Client: My target is the nucleoid-associated protein BALH_0020 from Bacillus thuringiensis: MMRGGMGNMNNMMKQMQKMQKEMAKAQEELGEKTVEGTAGGGMITVIANGHKQILEVKVKEEVVDPEDIEMLQDLVLAATNDALKKADELSNSTMGKFTKGLNLPGGMF

My starting design is a 77-residue minibinder: MSEEARELLRMAREMVEYFLRMLRIAGSSGNPELERFIRRMHRGFAEMFRRALRETPDPDEEALEELERIFREFERQ

Predicted complex (target, then binder):
Amino acid sequence: MMRGGMGNMNNMMKQMQKMQKEMAKAQEELGEKTVEGTAGGGMITVIANGHKQILEVKVKEEVVDPEDIEMLQDLVLAATNDALKKADELSNSTMGKFTKGLNLPGGMF
Amino acid sequence: MSEEARELLRMAREMVEYFLRMLRIAGSSGNPELERFIRRMHRGFAEMFRRALRETPDPDEEALEELERIFREFERQ
Repeated sequence: MMRGGMGNMNNMMKQMQKMQKEMAKAQEELGEKTVEGTAGGGMITVIANGHKQILEVKVKEEVVDPEDIEMLQDLVLAATNDALKKADELSNSTMGKFTKGLNLPGGMF
Repeated sequence: MSEEARELLRMAREMVEYFLRMLRIAGSSGNPELERFIRRMHRGFAEMFRRALRETPDPDEEALEELERIFREFERQ
């Protein structure tokens, strides 16, 4: 590269390495962030992380009825889906900043 | 193959590795907009490297073929 093209390439390599490291860190941090899905006005609470792992299912005694197990199952299902939706939103929000890449080919315009 | 072309190929391989890692992260995050963005960046990067290699003082067809092999590895993902 006779007109500084190698220098420009080196700068771009540095920026790409930085972006890749920042994305990897953000992905790791998603595993440490949690969201809460609920159903039945808070009778069921499900905790998930940004990697969509279910960490905890909290059930209030008031919703446990041996004569109506189907209602309990429906509420757990609803709270779990609510938690997973919120985890997906958290992941998109966290990773969305990287679509604003600066001074890079194809990403700047 | 010139020393300049050899350095460009080394840089291209390293850059594709970064793109593969970023694409894996975007896929794990379930973020198709980020995936599309990463693929668009790779296309721009690939064109820039093609231009740079063609502009070396002694362009080498073998080097150009190797560059395309490097970029094809990403494009297959």

How does it sit?

Consultant: All structures and outcomes here are computed, not measured. Binder helix 1 lays M11, M15, Y18, M22 and I25 along a methionine-rich target helix, from M9 to Q27. Binder helix 2 adds L34, F37, M41, M48 and F49, touching that helix and reaching target M95, T99 and L104.

Client: What is your verdict on F37Q, R40S and F49D: a help, a hindrance, or neither?

Consultant: Neither, by prediction, so the start stays. Q37 keeps the phenylalanine's contact with target T99 and trades M19 for L102. Binder position 40 remains peripheral, and D49 meets target M9 as F49 did. Neither aromatic ring seems essential.

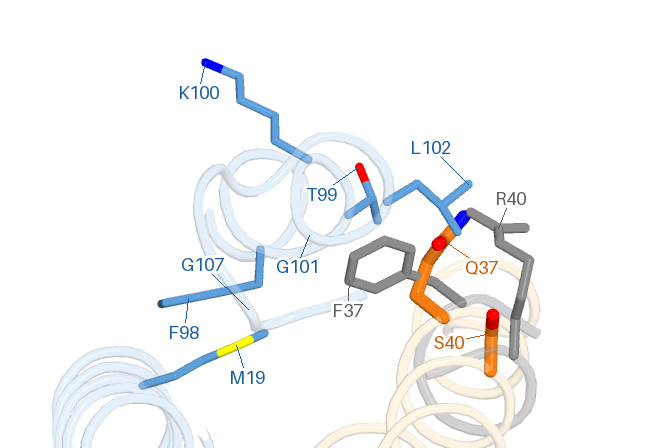
F37Q and R40S near target M19, T99 and L102, with old side chains gray, new ones orange and target residues blue. Throughout, dashed lines are the polar contacts of just the one model drawn; some don't hold up in repeat predictions, and the text doesn't count them.

Client: Could I25M, L34V and G44F boost binding?

Consultant: No, they are predicted to reduce it. M25 touches target Q20 instead of Q27, and the shorter V34 loses target M23 while gaining T99. F44 finds new contacts with target M108 and F109. A poorer fit at 25 or 34 may outweigh those, but no mutation is isolated.

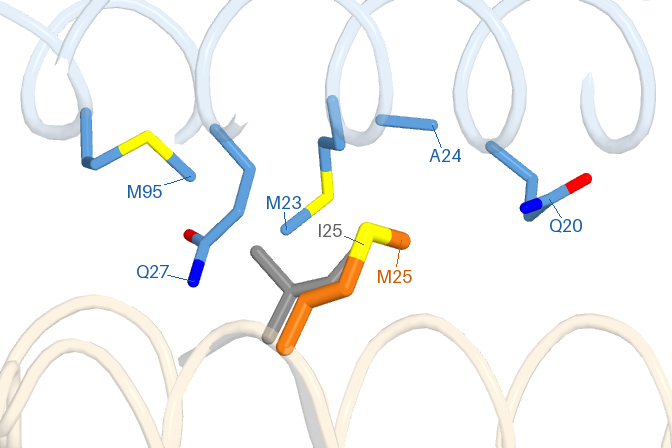
I25M beside target Q20, M23, A24 and Q27.

Client: After M11L, L34Y and M41S, is binding tighter or looser?

Consultant: Far looser, as modelled. L11 only grazes target M9 and N10, where methionine rested, and S41 gives up target M16 and M19. Y34 adds target F98 and T99, but binder S29 loses both hydrogen bonds. The bulky tyrosine may shift that end of the binder.

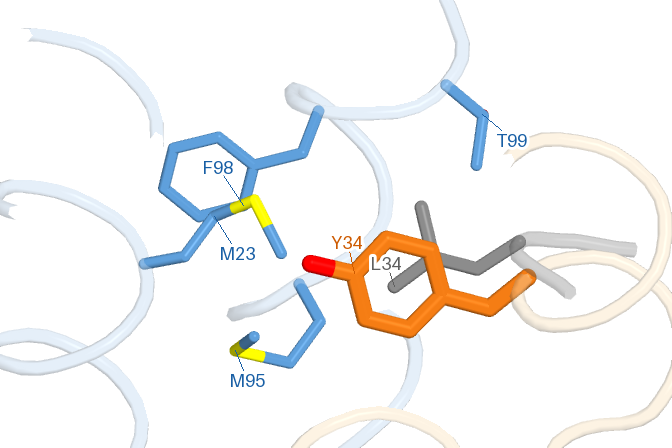
L34Y among target M23, M95, F98 and T99.

Client: Are M22I, F37M and M48V a help or a hindrance?

Consultant: A predicted hindrance. Both I22 and M37 lose target M19, while V48 keeps target M9 and M12 and adds F109. Branched isoleucine plausibly lacks methionine's reach at 22, though the other mutations may share the blame.

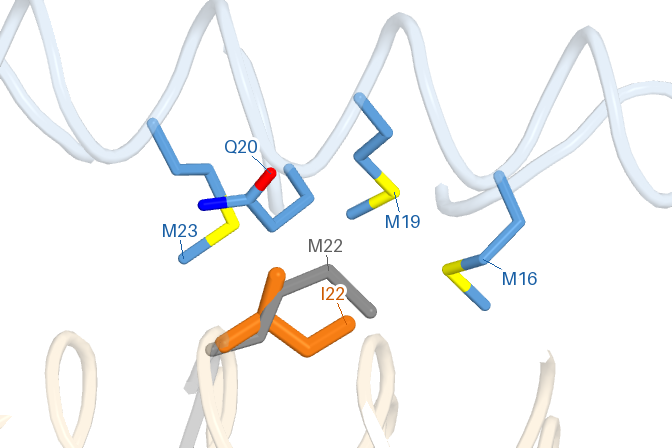
M22I facing target M16, M19, Q20 and M23.

Client: Could M15D, M41S and A52F strengthen binding?

Consultant: No, computed binding weakens. D15 loses target M13 and puts a charge against the nonpolar target M16, which is probably costly. S41 again sheds methionine's packing. F52 reaches target M2, G5, M6 and M9, much more than alanine does, apparently without compensating.

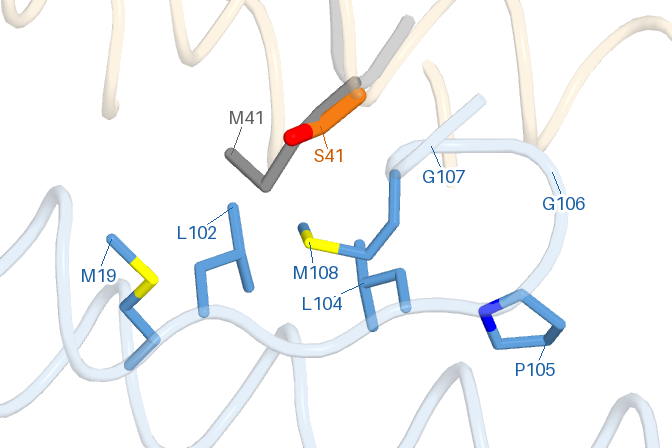
M41S near target M19, L102, L104 and M108.

Client: With L8V, Y18A and M22W, does it bind more or less tightly?

Consultant: Much less tightly, the prediction says. V8 loses target M1. A18 retains target M16 but loses Q20 and the hydrogen bond to Q17, while W22 lets go of target M16. Binder E14, R21 and I25 lose contacts too, suggesting that redistributing bulk unseats helix 1.

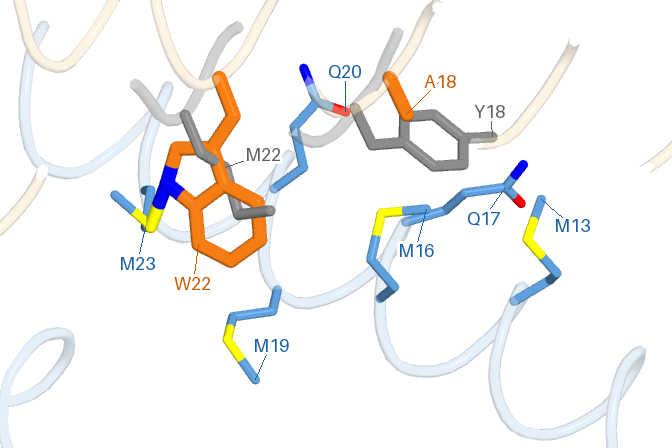
M22W and Y18A along target M16, Q17, M19, Q20 and M23.

Client: What is your verdict on N31D?

Consultant: No real change is predicted, so the start is still the best design so far. This loop position only brushes target N92 and M95 with either side chain, which may be why a charge is tolerated.

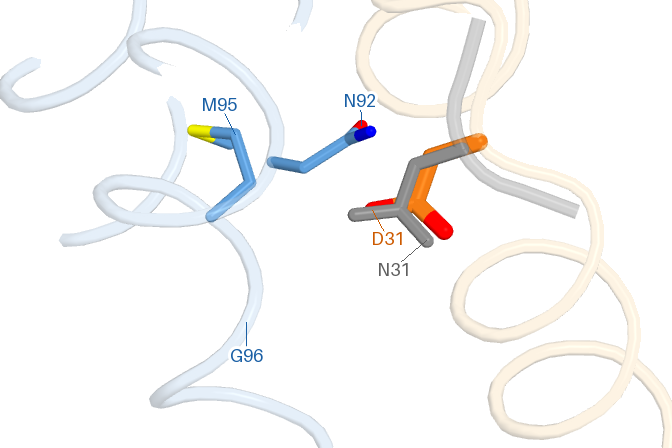
N31D near target N92, M95 and G96.

Client: Could S29L, M41A and M48P boost binding?

Consultant: Yes, predicted binding improves, and all three carry forward. S29 hydrogen-bonds to target Q27 and, through a backbone contact, S91; L29 instead nestles against target L30 and M95. Binder S28 takes over bonding to target Q27. A41 has no stable contact, and P48 keeps target M9 but loses M12. Leucine covering a hydrophobic patch is the likeliest explanation, although the mutations cannot be separated.

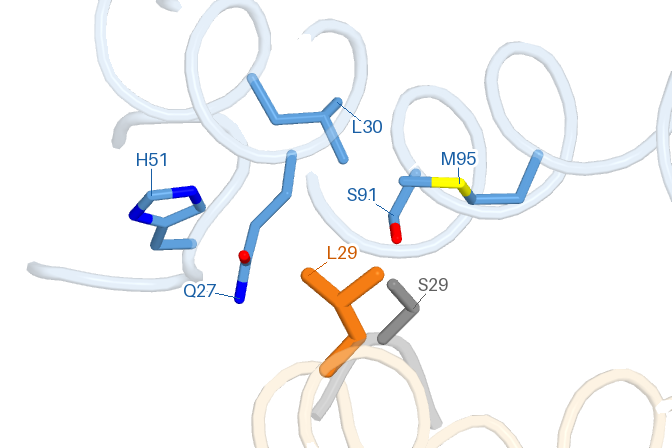
S29L beside target Q27, L30, S91 and M95.

Client: Adding E3A, R10E and I38V to that design, is binding tighter or looser?

Consultant: Neither, as modelled, so they are left out. Positions 3 and 10 make no lasting target contact before or after. V38 draws back from target M23, while binder E7 gains a salt bridge to target R3 and binder E33 a hydrogen bond to target T99. These shifts may cancel.

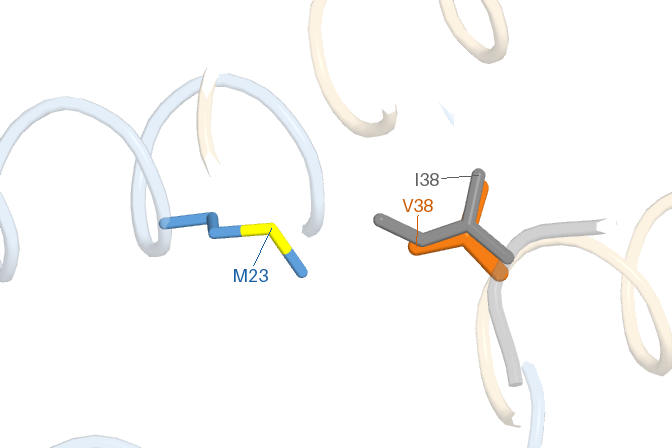
I38V next to target M23.

Client: Does P48L help or hinder?

Consultant: Neither, by prediction, so proline stays. The contact moves from target M9 to M12. Leucine generally suits a helix better, but here exchanging one methionine neighbour for another brings no evident gain.

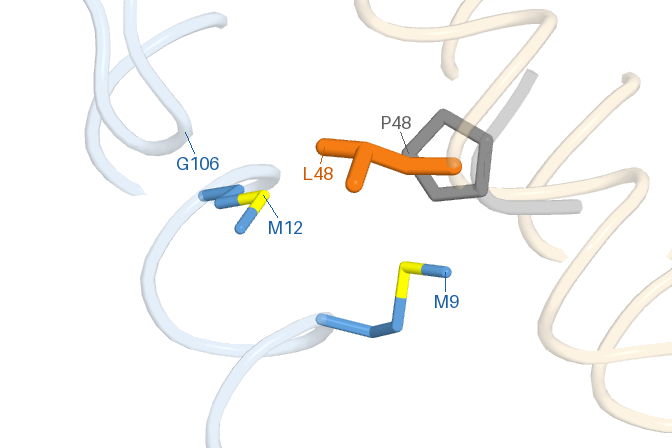
P48L near target M9, M12 and G106.

Client: Could F37A improve binding?

Consultant: Yes, a slight gain is predicted, making this the best design so far. F37 lies against target F98, T99 and L104; alanine touches target T99 and L102. Binder L34 now reaches target F98 and T99, and binder I38 trades target M23 for L102. Removing the ring may let this part of the target settle against neighbouring side chains.

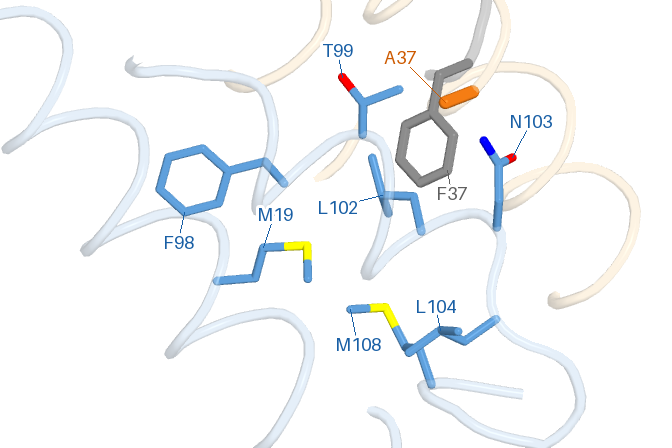
F37A among target F98, T99, L102 and L104.

Client: After Y18T, A41V and P48L, does it hold more or less tightly?

Consultant: Slightly more tightly, as computed, and all three are kept. T18 loses target M13 and the tyrosine's hydrogen bond but still meets target M16, Q17 and Q20. V41 touches target L102 and F109, as A41 does by this stage. L48 keeps target M12 and drops M9. Binder M22 gains target L102, but the contacts do not clearly explain the improvement.

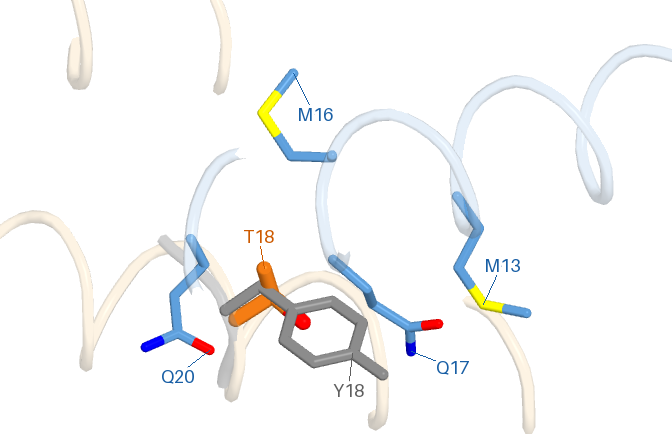
Y18T facing target M13, M16, Q17 and Q20.

Client: How do you judge R21N, E33H and R40T?

Consultant: Expected binding is about level, so they are not adopted. N21 still meets target Q20, H33 largely leaves target T99, and T40 loses arginine's hydrogen bond to the backbone of target L102. These polar contacts seem to contribute little.

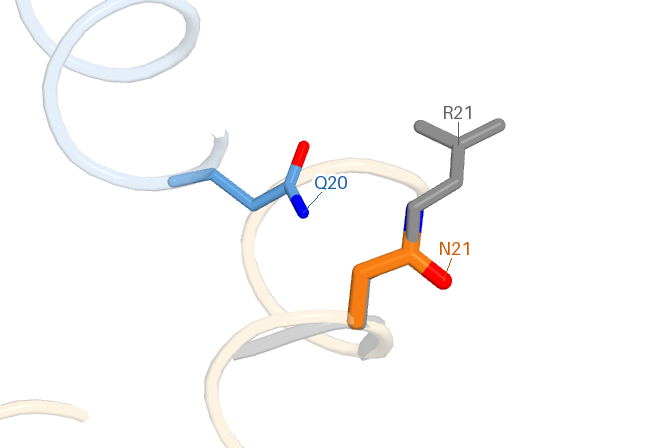
R21N beside target Q20.

Client: Could V41A boost binding?

Consultant: No, predicted binding stays level, and valine remains. Alanine loses target F109 and only skims L102, while binder A37 regains target T99. This suggests valine alone does not account for the earlier gain.

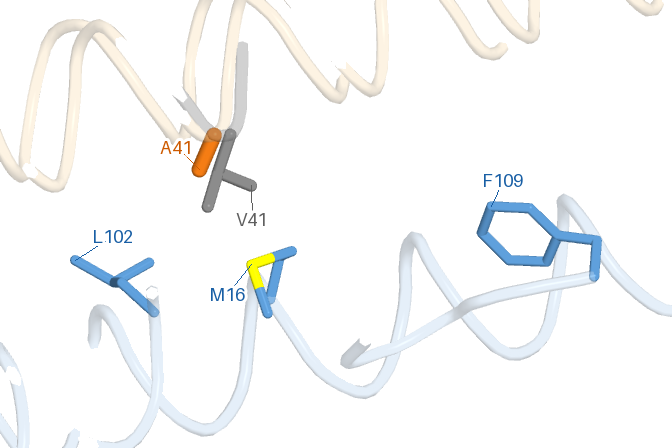
V41A near target M16, L102 and F109.

Client: Which design is best overall?

Consultant: The one carrying Y18T, S29L, F37A, M41V and M48L relative to the start: MSEEARELLRMAREMVETFLRMLRIAGSLGNPELERAIRRVHRGFAELFRRALRETPDPDEEALEELERIFREFERQ

It is predicted to bind far better than the start, with a confidently modelled interface.

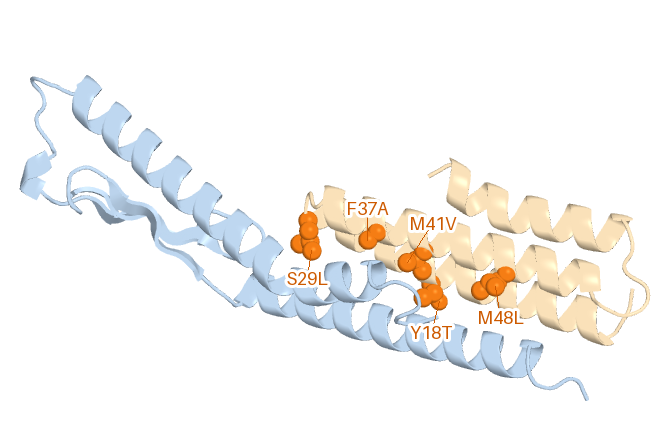
The final complex, with the target pale blue, the binder pale orange and side chains that differ from the start as orange spheres.

Client: What does this target want from a binder?

Consultant: The predictions favor a nonpolar strip along its methionine-rich helix: flexible binder M11, M15 and M22, flanked by L8 and I25. They also favor leucine at 29 against target L30 and M95, and at 34 against target M23, M95 and F98, with a small alanine at 37. Threonine suffices at 18, position 41 accepts alanine or valine, and 48 accepts proline or leucine. Polar positions 21, 31, 33 and 40 tolerate change.

Designs with aspartate at 15, alanine at 18, serine at 41, or replacements for M11, M22, I25 or L34 are predicted to bind worse. Those mutations come in groups, so each is a reason for caution rather than a proven cause.